The target is a lysozyme inhibitor LprI-like N-terminal domain-containing protein from Lysobacter.

Target sequence: MTRPSYDHCLEQTEGVTPAIQECVDTEYEYQDKRLNDAYKALLTKLPQERHDGLREQQRAWIKKRDADCDTGPEPGQGQTLEANACLVDMTAARAGELEAMLAGA

Starting minibinder: MIKIKHSKENLKPKYEYDIKGKKVTVVVPGIDPDLYYDEDGDLKATATGANVTVDTKDEVSEEVLKTMIRLAIKQALMKILRKARLEFLQ

The predicted pose of the binder on its target:
């Protein structure tokens, strides 16, 4: 789940694309940190024999995120911003999934 | 900060910005990233050099141009970092 501060940042941009990019980049950095922290915590909690499975799940997820959020060649301004928002949303969702796995571990 | 790899990426991302009707296109045909692990063990990237081309039909301030260049370089770096994250996943 993305933070309320992300929504507030976007509301203040008034459609100015560099401002939108700043909002998206800031939220991505937060969600990426959140995801990495959850992944590392899972590696700490899970027995060694489960580590390869987790790694392969994470690799598959990275490939899916990057493919789903891919713009193709020569994207326009709107396509680039949509792709960056897609990256934020998918990263936030995965972070939540890993955190739920951590809570069940 | 622990450096694990230094590589040169030849990327040609194109970034278009609209600032109150003024359009600025920034192309980053080459960037020299420095990949490292920070104190928390997170893979990070910085740029040690970048080639940038700016194309705009409007006259924009030097401050605006510097901001657009910074944002374009950051986008290129984040793309490199995402690919590196997949390659070096522990």
């Amino acid at each position: 789940m993305t933070r309320p501060s992300y929504d507030h940042c976007l509301e203040q941009t008034e459609g100015v694309t560099p401002a939108i990019q700043e909002c998206v980049d800031t939220e991505y950095e937060y969600q990426d940190k959140r995801l990495n922290d959850a992944y590392k915590a899972l590696l700490t909690k899970l027995p060694q024999e489960r580590h390869d499975g987790l790694r392969e799940q994470q690799r598959a997820w990275i490939k899916k995120r990057d493919a789903d959020c891919d713009t193709g060649p020569e994207p326009g301004q709107g396509q680039t911003l949509e792709a960056n928002a897609c990256l934020v949303d998918m990263t936030a969702a995965r972070a939540g999934e890993l955190e739920a796995m951590l809570a069940g571990a | 900060m622990i450096k694990i790899k230094h590589s040169k990426e030849n990327l040609k991302p194109k970034y278009e910005y609209d600032i109150k009707g003024k359009k600025v296109t920034v192309v980053v045909p080459g960037i020299d990233p420095d990949l490292y692990y920070d104190e928390d063990g997170d893979l990070k990237a910085t740029a040690t050099g970048a080639n940038v081309t700016v194309d705009t039909k409007d006259e924009v301030s030097e401050e605006v141009l510097k901001t657009m260049i910074r944002l374009a370089i950051k986008q290129a770096l984040m793309k490199i970092l995402r690919k590196a994250r997949l390659e070096f996943l522990q």

All structures and changes in binding described here were predicted by computation, not measured.

## Mutant 1: Gly30Val

Gly30Val ranked about level with the starting design, which remained the incumbent. Neither glycine nor valine made lasting contact with the target from this binder loop, so the added branched side chain apparently had nothing to bind.

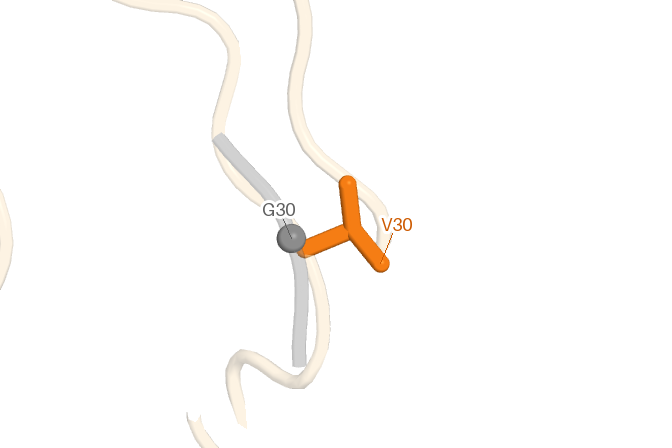
Gly30Val, with no target residue near enough to draw; close-ups show the old side chain in gray, the new one in orange and target residues in blue. Dashes in these pictures mark polar contacts in a single prediction; the text counts only contacts that most of the models share.

## Mutant 2: Tyr17Phe

Tyr17Phe left predicted binding essentially unchanged and was not kept. On the binder's second strand, tyrosine had rested against target Pro18 and Gln21 and hydrogen-bonded to the latter. Phenylalanine retained only the proline contact, suggesting that the hydroxyl was dispensable. The hydrogen bond from binder Gln75 to target Asp25 also disappeared without evident cost.

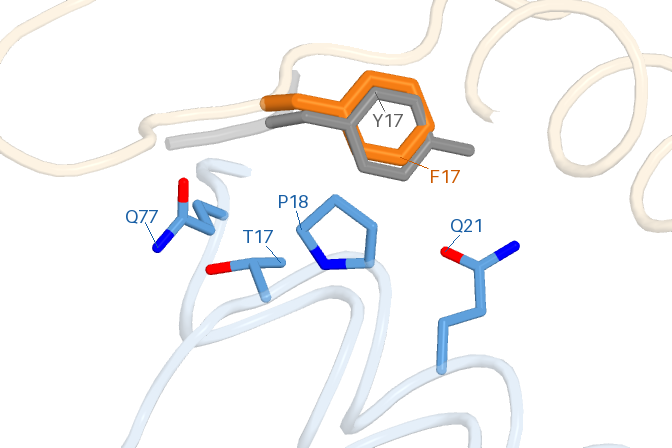
Tyr17Phe beside target Thr17, Pro18, Gln21 and Gln77.

## Mutant 3: Gln90Trp

Gln90Trp was a poorer predicted binder than the incumbent. The binder's last residue kept its backbone hydrogen bonds to target Tyr39 and Arg55, and the indole added a contact with target Lys40. Binder Gln75 lost its bond to target Asp25, but that had been harmless in mutant 2. The contacts therefore did not explain the loss.

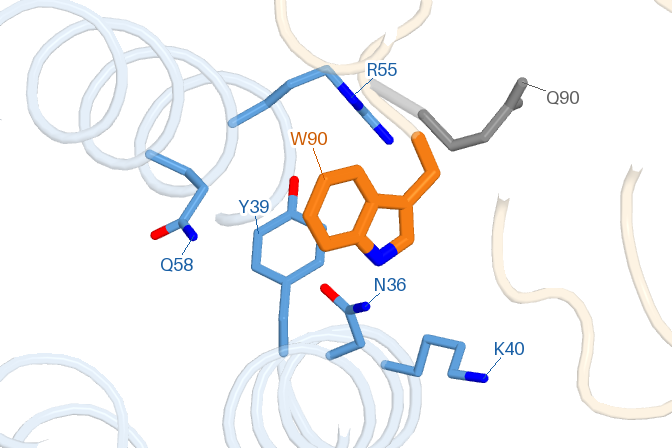
Gln90Trp among target Tyr39, Lys40 and Arg55.

## Mutant 4: Asp42Tyr

Asp42Tyr ranked lower. Aspartate, on the binder's fifth strand, had formed salt bridges with target Lys33 and Lys40, despite lying near the like-charged target Asp37. Tyrosine leaned against target Asn36 and Asp37 and hydrogen-bonded to Asp37, but gave up the bridges; the Gln75 bond to target Asp25 went too. Pairing with the lysines was probably worth more than the new contacts and relief from repulsion.

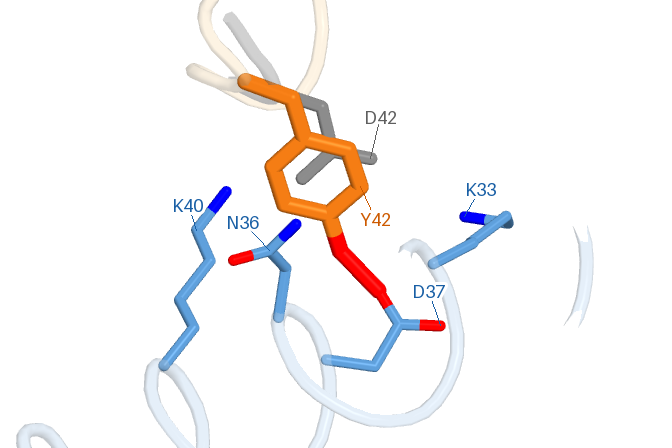
Asp42Tyr with target Lys33, Asn36, Asp37 and Lys40.

## Mutant 5: Leu89Phe

Leu89Phe was predicted to bind more weakly. Near the binder's C-terminus, leucine had nestled among target Tyr39, Arg55, Gln58 and Arg59. Phenylalanine kept those neighbours, reached target Ile62 and added a backbone hydrogen bond to Arg55. Further along the interface, however, binder Gln75 lost its contacts with target Gln21 and Asp25. The larger ring may have fitted only by shifting the binder's helix.

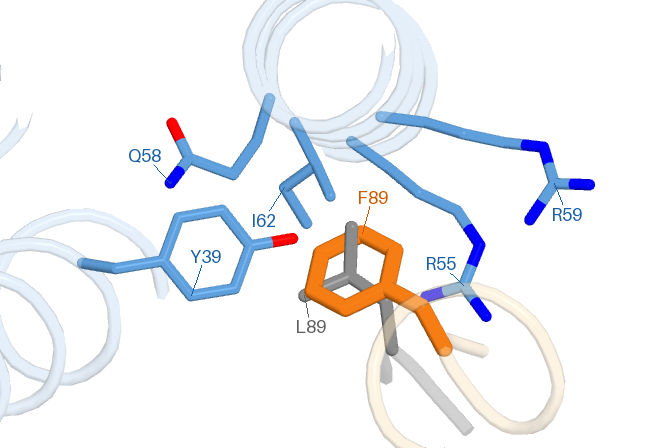
Leu89Phe among target Tyr39, Arg55, Gln58, Arg59 and Ile62.

## Mutant 6: Tyr17Leu + Leu71His

Tyr17Leu + Leu71His brought a large predicted loss. Both original binder residues had covered target Pro18, and neither replacement did. Leu17 touched target Gln77 instead, while His71, on the binder's helix, contacted and hydrogen-bonded to target Gln21 but let go of Glu22. Binder Gln75 no longer lay against Gln21, and a new salt bridge from binder Arg82 to target Asp66 did not rescue the design. Uncovering the nonpolar proline ring was a plausible cause, though neither substitution was tested alone.

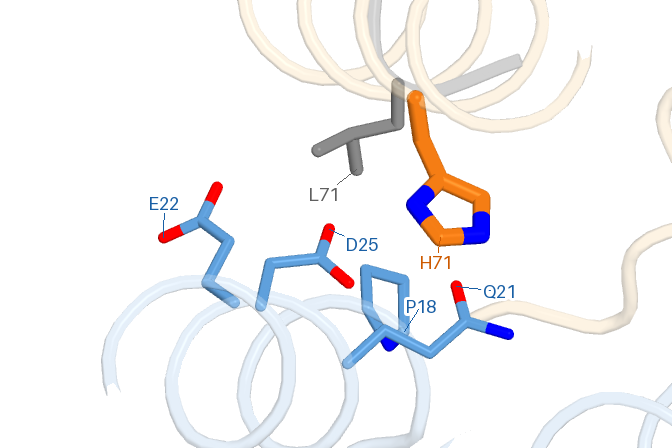
Leu71His beside target Pro18, Gln21, Glu22 and Asp25.

## Mutant 7: Lys74Ala

Lys74Ala ranked below the incumbent. From the binder's helix, lysine had stretched across target Asp25 to a salt bridge with Glu29, whereas alanine had no stable contact. Binder Arg82 again paired with target Asp66, while binder Tyr17 and Gln75 lost their hydrogen bonds to target Gln21 and Asp25, respectively. The likeliest explanation was the removal of a long, positive side chain from an acidic surface.

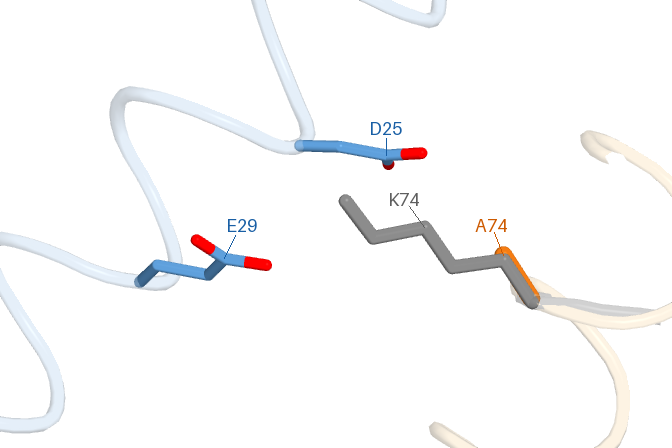
Lys74Ala opposite target Asp25 and Glu29.

## Mutant 8: Tyr17Asp + Leu89Ile

Tyr17Asp + Leu89Ile ranked far lower. The complex could not be placed reliably, so no new contacts could be read. Aspartate put a charge where an aromatic ring had met target Pro18, and isoleucine moved the branch point of the side chain that had fitted between target Tyr39 and Arg59. Either change, or both, could have been responsible.

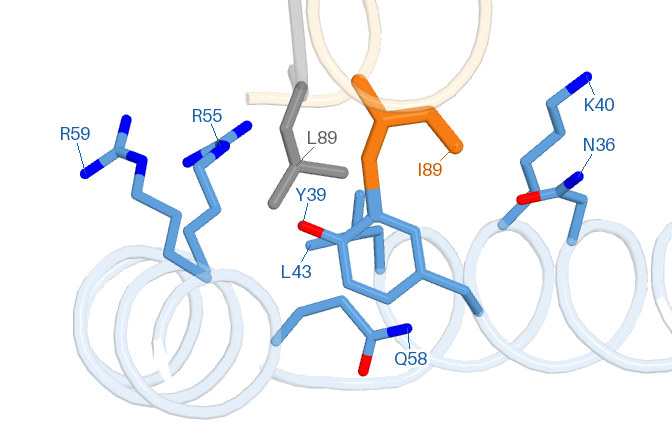
Leu89Ile near target Tyr39, Arg55, Gln58 and Arg59.

## Mutant 9: Glu16Lys

Glu16Lys made no clear difference to predicted binding and was set aside. On the binder's second strand, glutamate had only grazed target Gly76 and Gln77, and lysine merely brushed target Glu74, Pro75 and Gln77. Elsewhere, binder Lys14, Lys74 and Arg82 gained salt bridges to target Glu74, Asp25 and Asp66, respectively. Binder Ile19 left target Pro18, and the hydrogen bonds from binder Tyr17 and Gln75 to target Gln21 and Asp25 lapsed. These shifts may have cancelled out, or simply mattered little.

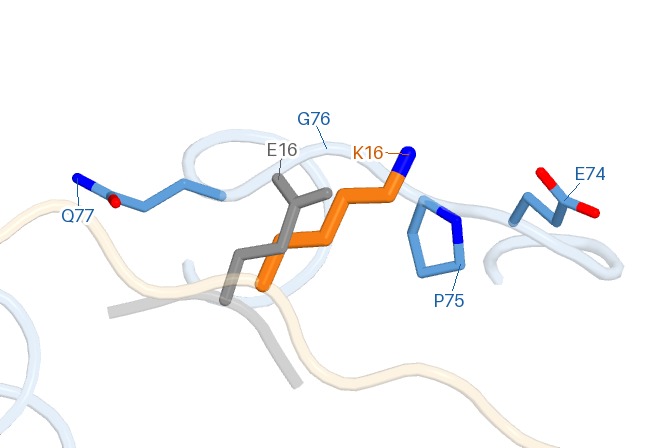
Glu16Lys near target Glu74, Pro75, Gly76 and Gln77.

## Mutant 10: Asp40Glu

Asp40Glu ranked alongside the incumbent without displacing it. Either acid in this binder loop formed a salt bridge with target Lys33 and a backbone hydrogen bond with target Lys40, so the flexible lysine seemed to accommodate the extra length. Binder Tyr17 again lost its bond to target Gln21 with no apparent penalty.

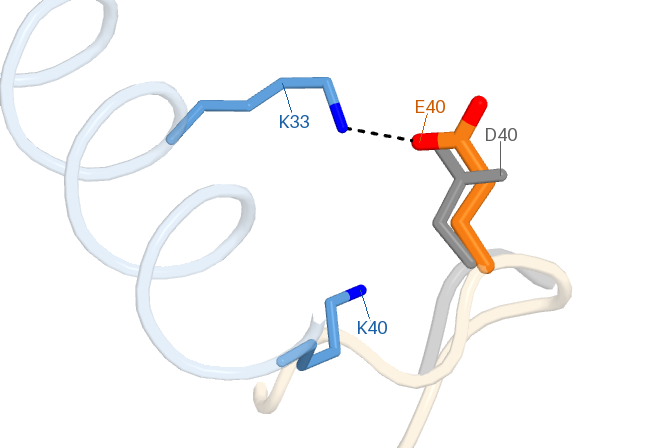
Asp40Glu with target Lys33 and Lys40.

## Mutant 11: Pro33Tyr + Arg85Gln

Pro33Tyr + Arg85Gln was predicted to bind more tightly and became the incumbent. Position 33, on the binder's fourth strand, made no persistent target contact before or after. On the binder's helix, Arg85 had formed a salt bridge with target Asp32; Gln85 hydrogen-bonded to both Asp32 and target Arg65. Binder Arg82 also settled against Arg65 and gained a backbone hydrogen bond with it.

An amide can both donate and accept hydrogen bonds, which suits a site between an acid and a base, and it may have eased the crowding of positive charge around target Arg65. Because the substitutions came together, an indirect contribution from binder Tyr33 could not be excluded.

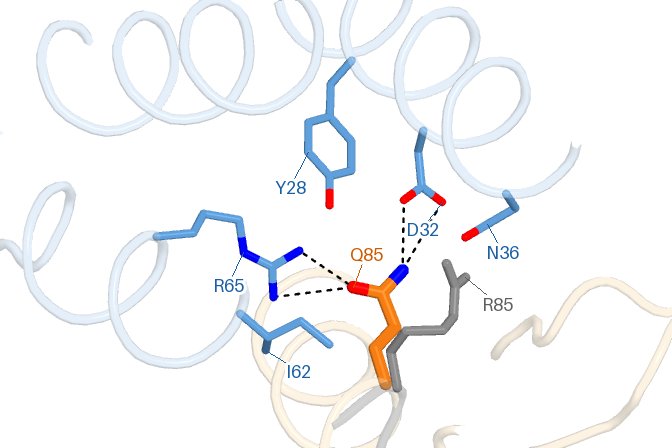
Arg85Gln among target Tyr28, Asp32, Asn36, Ile62 and Arg65.

## Mutant 12: Tyr15Phe

Tyr15Phe produced neither a predicted gain nor a loss against the new incumbent and was not adopted. Neither ring engaged the target consistently from this position on the binder's second strand. The backbone hydrogen bond between binder Arg82 and target Arg65 vanished, suggesting that it was not essential to the preceding gain.

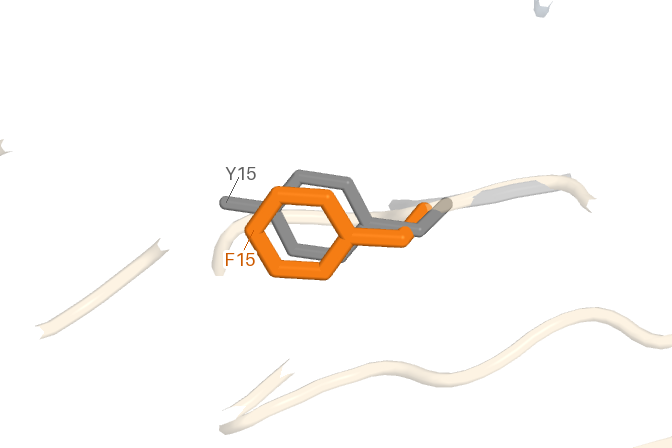
Tyr15Phe, with no target residue close enough to draw.

## Mutant 13: Leu86Glu

Leu86Glu ranked about the same, and leucine stayed. Late in the binder's helix, leucine had lain against target Arg59, Ile62 and Lys63. Glutamate kept the latter two contacts and the backbone hydrogen bond to Arg59, and added a salt bridge to Lys63. That bridge was perhaps offset by the lost packing against Arg59 and the nearby negative charge of target Asp66.

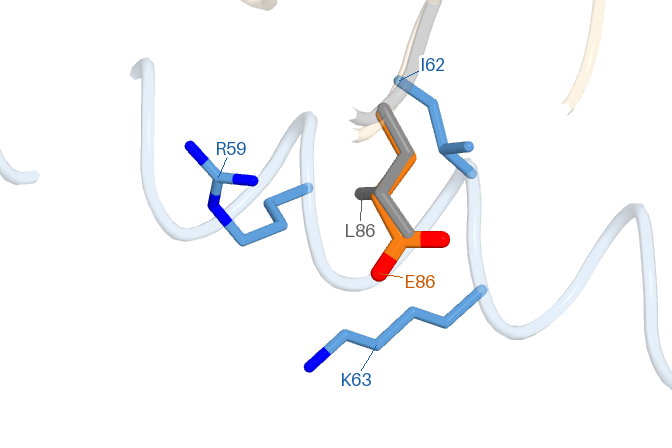
Leu86Glu beside target Arg59, Ile62 and Lys63.

## Mutant 14: Asp40Glu

Asp40Glu, now on the incumbent carrying Tyr33 and Gln85, again left the ranking about where it was and was not retained. The salt bridge to target Lys33 and the backbone bond to target Lys40 persisted. Binder Met78 picked up a contact with target Asp25, and binder Arg82 lost its backbone bond to target Arg65, with no net effect.

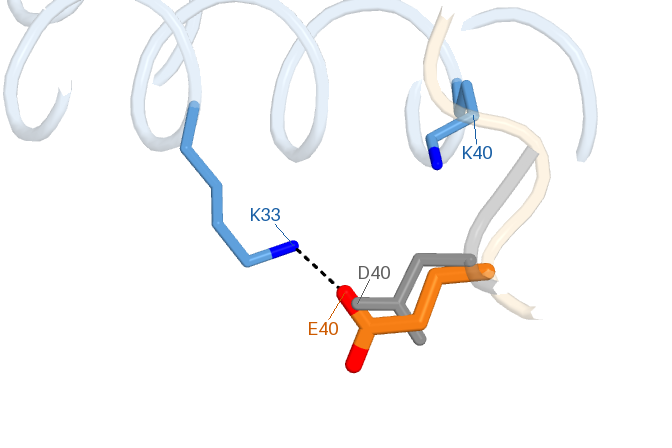
Asp40Glu facing target Lys33 and Lys40.

## Mutant 15: Met68Leu

Met68Leu was a better predicted binder and took over as the incumbent. Both side chains met target Pro18 from the binder's helix, so the contact changes lay nearby. Binder Asp18 gained hydrogen bonds with target Thr17, including one between their backbones, and binder Ile19 came to rest against target Val16. The shorter, branched leucine may have seated the proline so that the neighbouring binder strand could approach more closely.

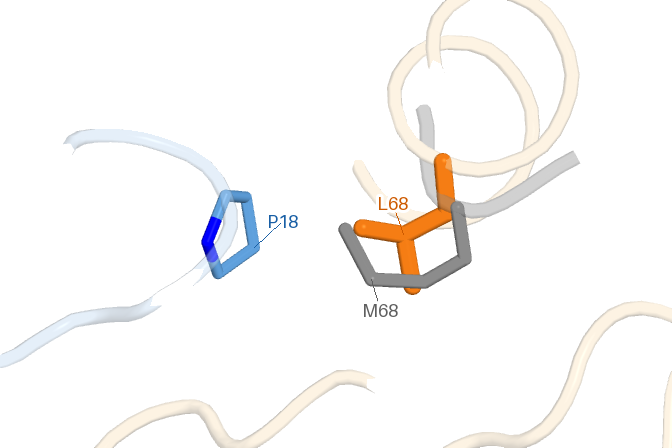
Met68Leu against target Pro18.

## Mutant 16: Tyr15Phe

Tyr15Phe, tried on the incumbent carrying Leu68, was again neutral in predicted binding and was not kept. As before, neither residue held a contact with the target, consistent with a hydroxyl that contributed little to the interface.

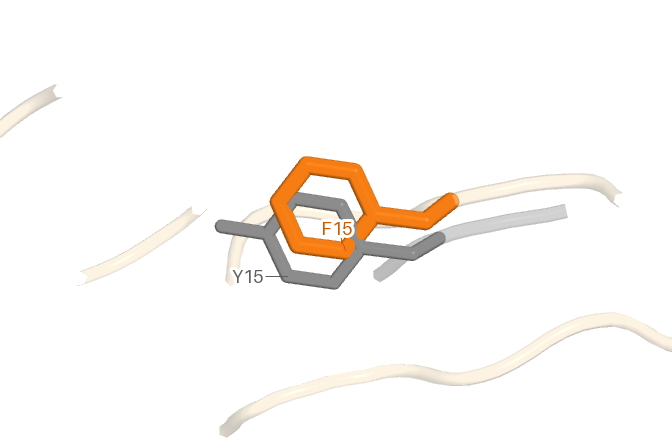
Tyr15Phe, without any target residue in drawing range.

## The resulting design

The best design was mutant 15, carrying Pro33Tyr + Met68Leu + Arg85Gln. It ranked far higher than the starting design, and its interface was predicted with confidence.

Final sequence: MIKIKHSKENLKPKYEYDIKGKKVTVVVPGIDYDLYYDEDGDLKATATGANVTVDTKDEVSEEVLKTLIRLAIKQALMKILRKAQLEFLQ

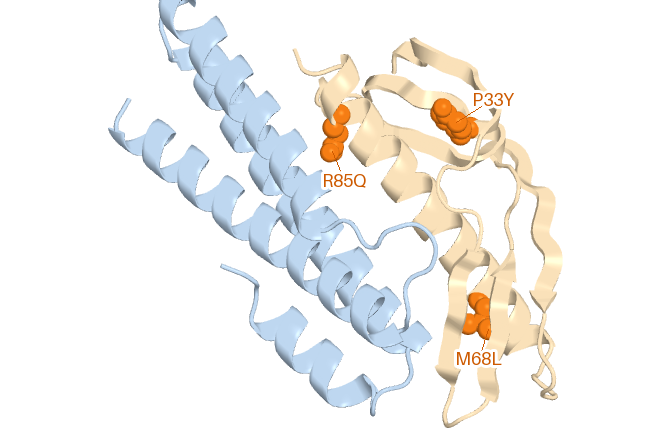
The final complex, with the target in pale blue, the binder in pale orange and side chains that differ from the start as orange spheres.

## What the predictions favored

At one end of the interface, the predictions favored nonpolar cover for target Pro18, supplied by binder positions 17, 19, 68 and 71. Tyrosine or phenylalanine served at 17, and leucine ranked above methionine at 68, accompanied by backbone pairing with target Thr17. Both large predicted losses involved removing the ring at 17, though always with a second substitution.

Across the middle, they favored matching the target's charges: lysine at binder 74 for target Glu29, aspartate at binder 42 for target Lys33 and Lys40, and either acid at binder 40. Neutral glutamine at binder 85, tested only with Tyr33, appeared to suit the mixed charges of target Asp32 and Arg65. Binder Arg70, Gln75 and Met78 met target Glu22, Gln21 and Tyr28, respectively, but were never varied.

At the other end, leucine was preferred at binder 89, among target Tyr39, Arg55, Gln58 and Arg59, while binder 86 accepted leucine or glutamate. Substitutions at binder 15, 16 and 30 offered nothing. The changes to avoid, on these predictions, were uncovering target Pro18, removing the charges at binder 42 or 74, and placing bulky aromatics at binder 89 or 90, even where they added contacts.